# A minibinder against a fungal cyclin-dependent kinase regulatory subunit

The target is a fungal cyclin-dependent kinase regulatory subunit. The site spans several β-strands and adjoining loops, where aromatic and aliphatic side chains lie among acidic ones. All structures and binding changes described here are computed predictions, not observations.

Target sequence: MTPEEMGIDTSRRNPSPRPLSDNERARLEEFIDSIHYSTRYSDSEYEYRHVQLPKAMLKAIPSDYHDKSKGTLKLLWEEEWRAMGITQSLGWEHYEVHEPEPHILLFKRPLNYQPPQC

Starting binder, 76 residues: SNEISISFEEDDPLAALGFLIDIERRLRGGRPPRKIRIKYTRRGRRAAEAFLRDFRRYLRERGLSERDFEFEVEEE

Folding the sequences together gives this model.
């Protein structure tokens, strides 16, 4: 299932995944162990979770990952949020921001997701 | 269906933050869930109780109650 088929507004992403430089990655390394991963919840179509970044981590994230008009992050490509150090299984998509708490990333995955077989 | 559910399996005070955010967005968008189901294990009981306290307060502040939903709470 593509992000568009999941109803994700891909126009809110960077035009293509933007890689992190070695320096940018190094700045983020100190926060990785402080990332909080919530339990999952579900409706009839998707399971959901949030990932909560340390607030100080937001300052280390490159400006190209931010949506300055909203004061939040952009919606991130999988390659982008994995490069920042967020670790979770396959199928998760960053689908929404929460403007009052911009350090919280909202993820969803199809309820019956089947990862590719090896 | 208009059912949303969460299972609290650990004593994690942040576990339901996204769940509450999602419910709030559904309410503001005019798409309230019909059924809200809260499950918890013994290990998750404290987190579930904290969420329920916060959610009930959130509803009261907006003139709502649990009775506006098909609301289920169960221990596993």
């Amino acid at each position: 299932m593509t992000p568009e088929e999941m109803g994700i507004d891909t126009s809110r992403r960077n035009p293509s995944p933007r890689p992190l430089s070695d320096n940018e990655r190094a700045r983020l390394e100190e926060f990785i162990d402080s990332i909080h991963y919530s339990t999952r919840y579900s409706d009839s179509e998707y399971e959901y979770r949030h990932v909560q970044l340390p607030k100080a981590m937001l300052k280390a994230i490159p400006s190209d990952y931010h949506d300055k008009s909203k004061g939040t992050l952009k919606l991130l490509w999988e390659e982008e949020w994995r490069a920042m150090g967020i670790t979770q299984s396959l199928g998760w998509e960053h689908y929404e921001v929460h403007e009052p708490e911009p350090h919280i990333l909202l993820f969803k995955r199809p309820l019956n997701y089947q990862p590719p077989q090896c | 269906s208009n059912e949303i559910s969460i299972s609290f399996e650990e004593d994690d005070p942040l576990a339901a933050l996204g769940f509450l955010i999602d419910i709030e967005r559904r309410l503001r968008g005019g798409r309230p869930p019909r059924k809200i189901r809260i499950k918890y294990t013994r290990r998750g009981r404290r987190a579930a109780e904290a969420f329920l306290r916060d959610f009930r307060r959130y509803l009261r502040e907006r003139g709502l109650s649990e009775r506006d939903f098909e609301f289920e709470v169960e221990e596993e």

The binder's first strand pairs with the target backbone at S42, while its first helix lies across target H36, Y41, H98 and I104. Each variant is made from, and compared with, the best design so far, called the incumbent.

## The helix face over target Y41

The first variant, L14G+G18L, changes two helix residues: L14, which rests against target H36, and G18, whose backbone hydrogen-bonds to target Y41 and H50. For binding, the pair is predicted to be very harmful. No reliable bound arrangement emerges. Removing one leucine may cost packing and adding the other may crowd the target, but the effects cannot be separated.

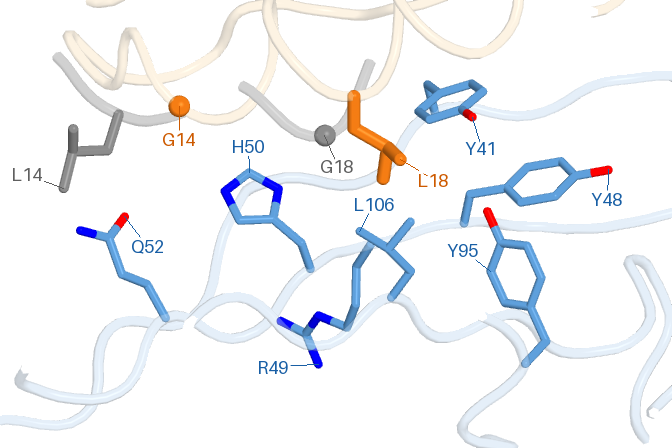
L14G+G18L near target Y41, H50 and Q52, with old side chains gray, new ones orange and target residues blue. The close-ups each come from a single predicted structure, whose polar contacts are dashed; the discussion ignores those that don't recur across predictions.

D22A shortens a helix aspartate that lies against target Y41. The modelled complex binds less tightly than the incumbent. Alanine still touches Y41, but contacts shift elsewhere: binder I6 and S7 leave target T39 and binder I21 leaves target I104, while binder D12 and L14 gain partners. A methyl group may be too small a neighbour for the tyrosine.

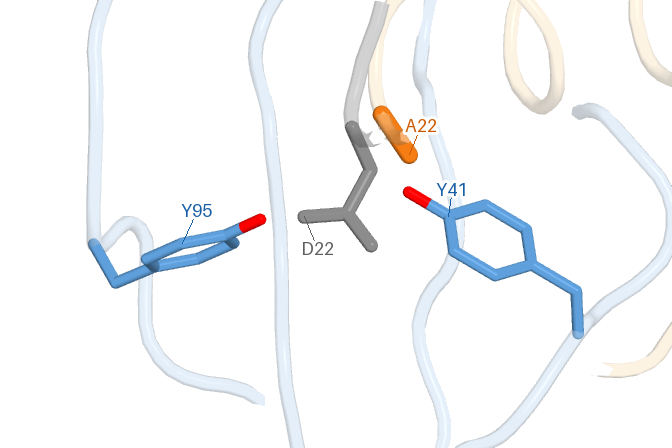
D22A beside target Y41 and Y95.

The binder is next altered by G18D+R26A, replacing the glycine beside target Y41 and H50 and a helix arginine that salt-bridges to target D43 and hydrogen-bonds to Y48. Its predicted grip is greatly loosened, and its placement becomes uncertain. Burying a carboxylate where the backbone approaches so closely is a plausible cause, though losing the arginine may contribute.

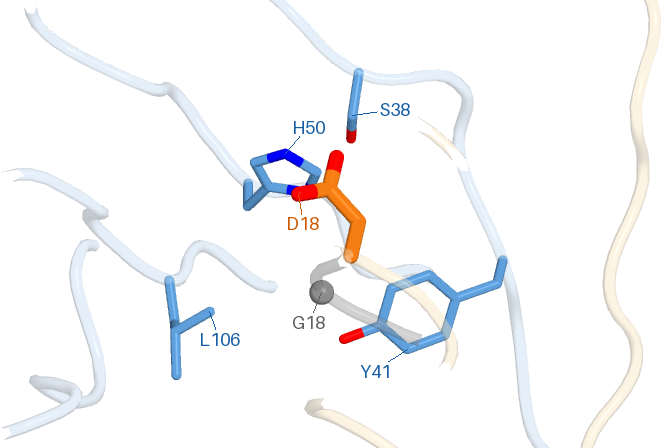
G18D, laid onto the earlier design's pose, among target S38, Y41, H50 and L106.

F19W enlarges a helix ring that leans on target Y41. This variant is expected to bind far less strongly than the incumbent. There is no dependable complex to inspect, but the larger indole probably does not fit the space that phenylalanine occupies.

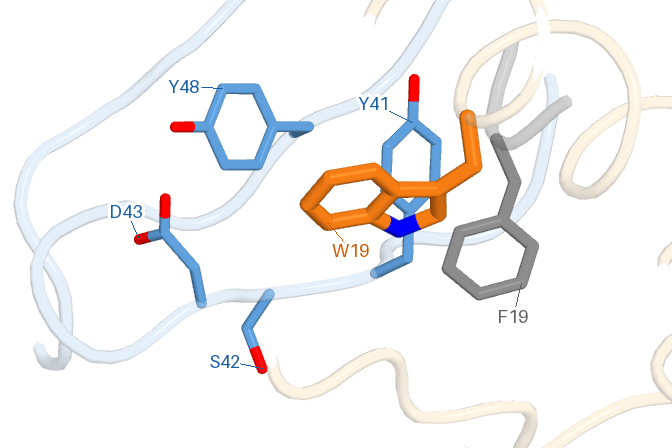
F19W near target Y41, S42, D43 and Y48.

D22N turns the carboxylate against target Y41 into an amide. The change is predicted to be highly beneficial and is carried forward. N22 keeps the packing and adds a hydrogen bond to Y41. Binder D12 now hydrogen-bonds to target T39, which binder I6 and S7 release; binder L14 gains target S38, and binder L17 eases off target I104. Since alanine also removes the charge, the benefit likely needs a neutral group that retains aspartate's size and polarity.

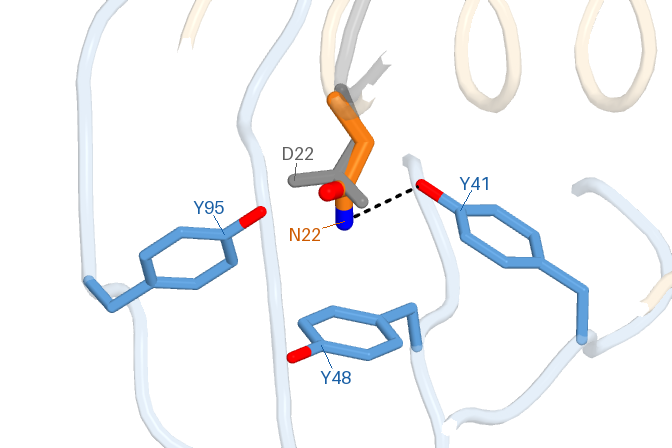
D22N beside target Y41, Y48 and Y95.

## The helix ends and their surroundings

L14I+A15P alters the start of the helix. L14 now nestles among target H36, S38, H50, V51, Q52 and I104, while A15 only grazes S38, T39 and Y41. The computed complex is far less tight than the incumbent. Of the leucine's partners, I14 retains only H36; P15 presses on S38 and T39, and binder D12 loses its bonds to T39. Isoleucine's branching may suit the pocket poorly, or proline may displace the preceding loop.

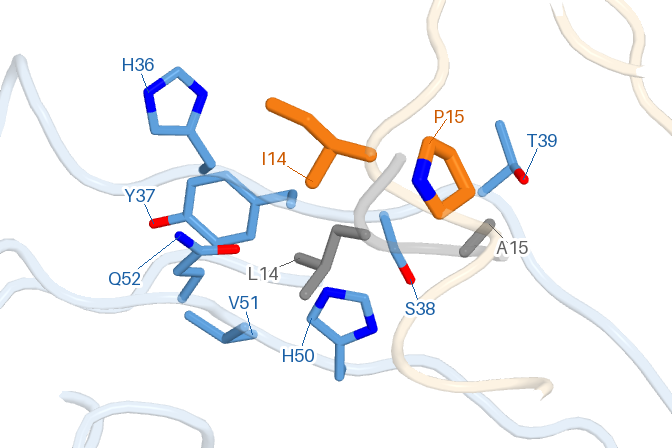
L14I+A15P among target H36, S38, T39, H50 and Q52.

A15Y+R26K replaces the same lightly touching alanine and the arginine held by target D43 and Y48. The modelled grip loosens sharply, leaving no trustworthy pose. Tyrosine may be too bulky beside target S38 and T39, although this variant does not isolate it.

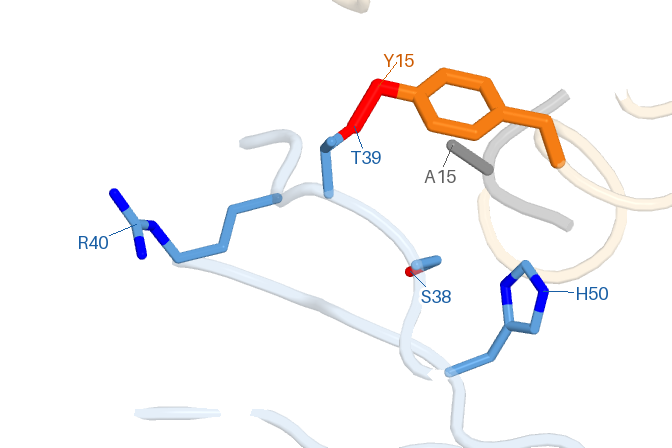
A15Y near target S38, T39, R40 and H50.

In I21M+R26V, the changes fall on a helix isoleucine against target H98 and again on the arginine at D43 and Y48. The variant is predicted to bind much less strongly. With no settled arrangement, contacts cannot show whether the flexible methionine or the helix-disfavoring valine is responsible.

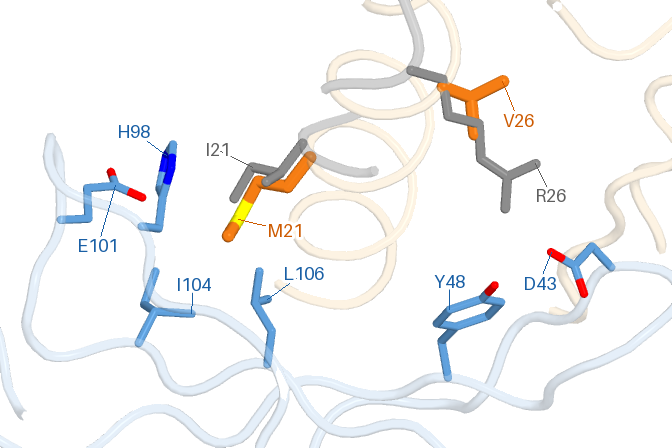
I21M+R26V near target D43, Y48, H98 and I104.

L17K+F71L changes a helix leucine that only brushes target E101 and I104, and a third-strand phenylalanine without lasting target contact. The predicted effect is beneficial, and both changes join D22N in the incumbent. K17 lies along E101 and forms a salt bridge with it, while L71 stays out of the interface. Charge pairing is the visible explanation, but an indirect contribution from F71L remains possible.

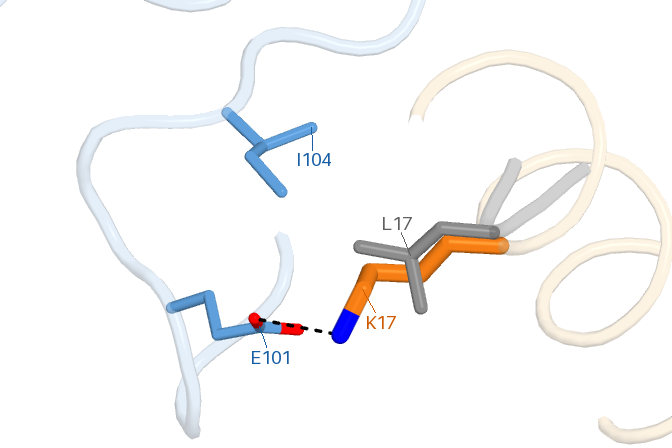
L17K beside target E101 and I104.

G18N adds a side chain where the binder backbone hydrogen-bonds to target Y41. The complex is expected to be far less tight than the incumbent, and no convincing pose is found. With glycine changed alone, this variant suggests that the helix sits too close here to admit such a side chain, consistent with the leucine and aspartate variants.

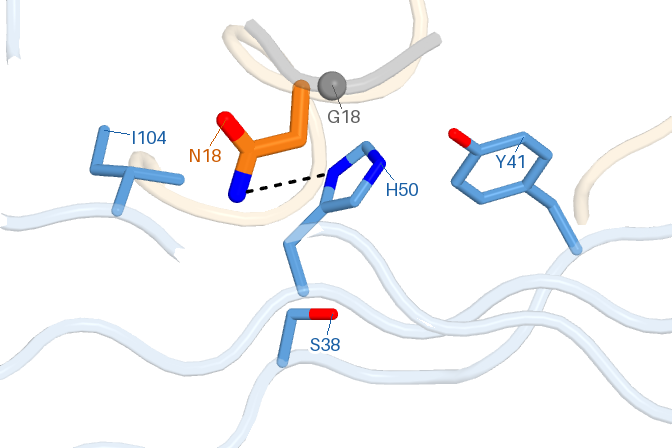
G18N among target S38, Y41, H50 and I104.

R25L+R26L removes two helix arginines, the first paired with target E96 and the second with D43 and Y48. The computed grip stays about as it was, and the incumbent is kept. L25 still touches E96, L26 has no steady partner, and binder N22 loses its hydrogen bond to Y41. New contacts may compensate: binder E3 pairs with the backbone of target S44, and binder K17 and I21 reach target I104 and L106, respectively.

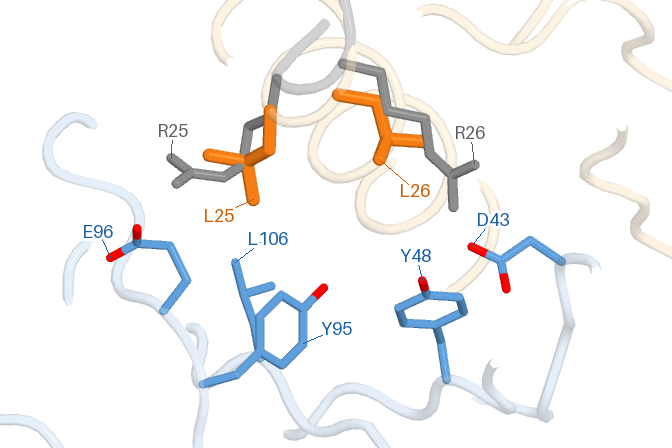
R25L+R26L near target D43, Y48 and E96.

## The pocket between target H36 and Q52

I6L+L14Y changes a strand residue on target Y41 and the leucine in the pocket. For binding, the pair is predicted to be severely harmful. L6 still meets Y41, but Y14 keeps only target H36, and binder D12 and N22 lose their hydrogen bonds to target T39 and Y41. The tyrosine ring is probably too large to settle in, though I6L may share the cost.

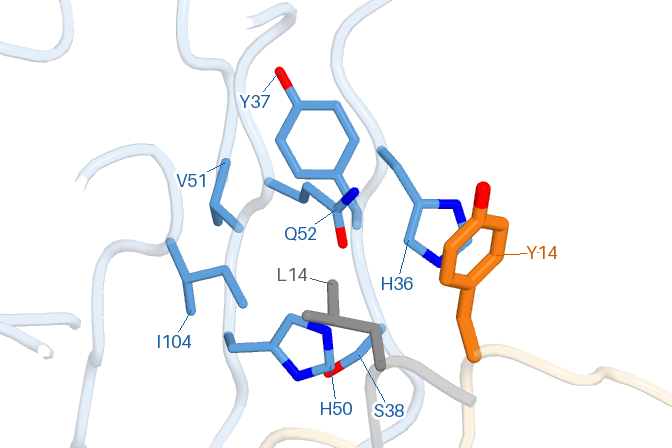
L14Y among target H36, S38, H50, Q52 and I104.

L14F+N22H replaces the pocket leucine and the asparagine bonded to target Y41. The modelled complex binds much less tightly. F14 touches target H36 and Q52 and makes a backbone hydrogen bond to H50, but lacks leucine's wider packing. H22 rests on target Y41 and Y48 without the hydrogen bond, and binder D12 again releases T39. Either change could account for the loss.

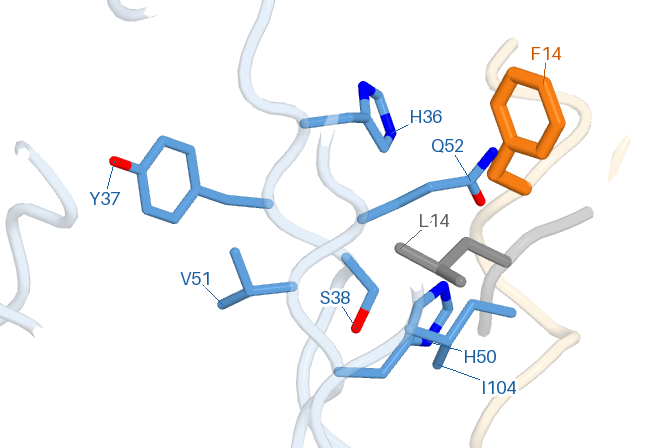
L14F among target H36, H50, V51 and Q52.

## The acidic rim at target D43 and E101

The binder is altered by R26K+R62M, at the arginine contacting target D43 and Y48 and a second-helix arginine with no steady target partner. Its predicted grip tightens, and this variant becomes the incumbent. K26 keeps the D43 salt bridge but not the Y48 bond, and M62 makes no lasting contact. Binder E3 pairs with target S44, and binder K17 gains target I104. Lysine may let the binder seat better, but the credit cannot be divided.

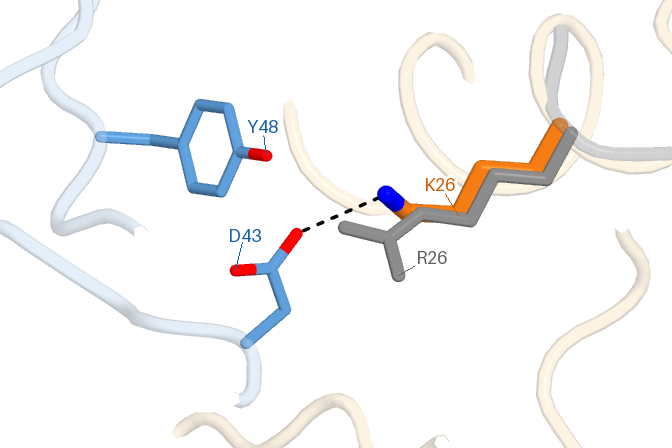
R26K beside target D43 and Y48.

K17I+P32R replaces the lysine that bridges to target E101 and touches I104, along with a loop proline outside the interface. The variant is computed to bind less strongly. I17 scarcely reaches either residue, and R32 finds no steady partner. The lost salt bridge may matter, as may the loss of proline's stiffness.

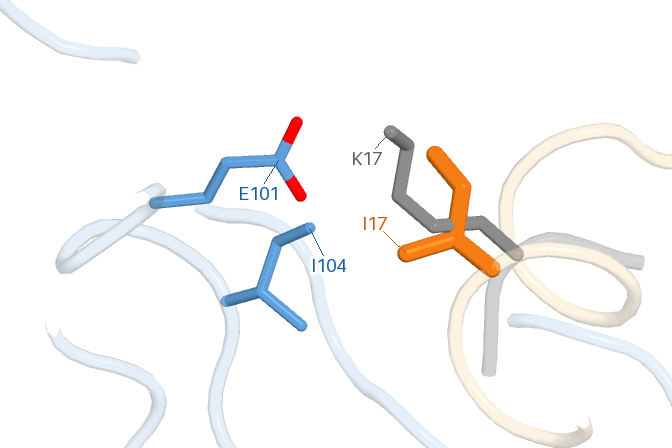
K17I beside target E101 and I104.

A15V+K17R enlarges both the alanine skimming target S38, T39 and Y41 and the lysine at E101 and I104. The predicted effect is very harmful. V15 now presses on the alanine's neighbours, while R17 keeps the salt bridge but not the I104 contact. The contacts do not readily explain so large a loss, though crowding at position 15 would also fit the proline and tyrosine variants.

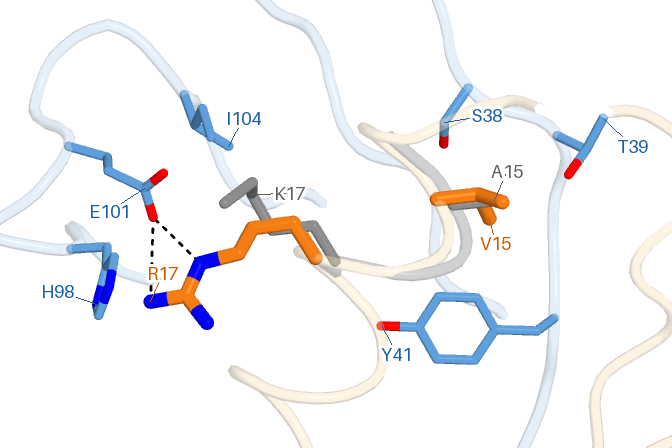
A15V+K17R near target S38, T39, Y41 and E101.

S7D+K17L changes a strand serine, now without a steady target contact, and the same lysine at target E101 and I104. The complex is expected to bind about as tightly as the incumbent, which stays. D7 only grazes target T39, and L17 hardly meets E101 or I104. Either the salt bridge is worth little here or D7 offsets its loss in a way the contacts do not show.

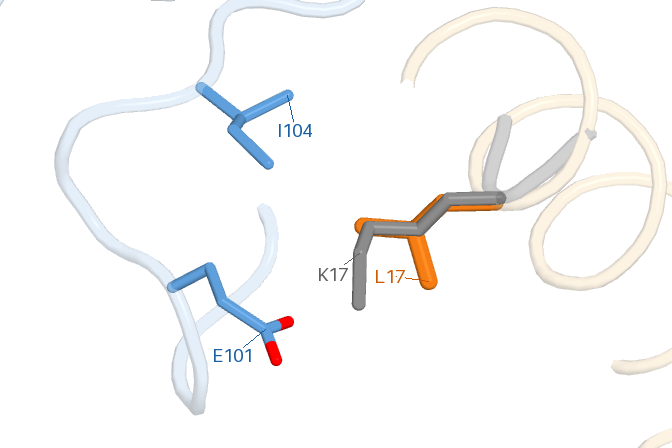
K17L beside target E101 and I104.

## The interface as a whole

The best design carries L17K+D22N+R26K+R62M+F71L. It is predicted to bind far better than the starting binder, with a confidently modelled interface.

Final sequence: SNEISISFEEDDPLAAKGFLINIERKLRGGRPPRKIRIKYTRRGRRAAEAFLRDFRRYLREMGLSERDFELEVEEE

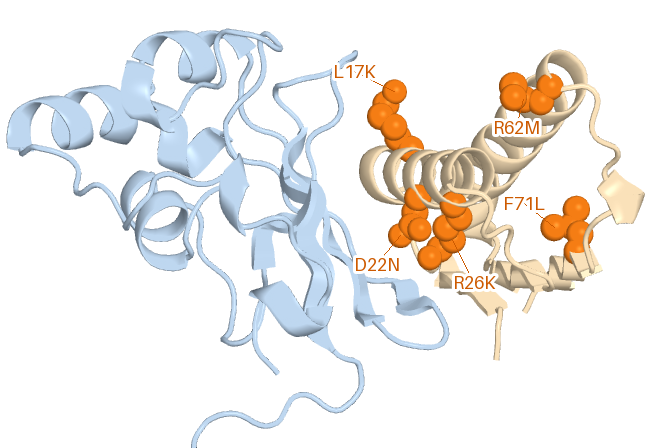
The final complex, with the target pale blue, the binder pale orange and side chains that differ from the start as orange spheres.

The predictions favor a binder that pairs its first strand with target S42 and S44 and surrounds target Y41 with I4, I6, F19 and N22. The clearest preferences come from single changes: a neutral amide at binder position 22, glycine at 18, and phenylalanine over tryptophan at 19. Paired changes suggest keeping leucine at 14 to fill the pocket and a small alanine at 15, next to the loop where binder D12 bonds to target T39. Binder I21 supplies packing against target H98.

At the acidic rim, the favored design sets binder K17, R25 and K26 against target E101, E96 and D43, although each gives way to leucine in some combination at little predicted cost. What the predictions most consistently discourage is added bulk at positions 15, 18 and 19, or a different shape at 14.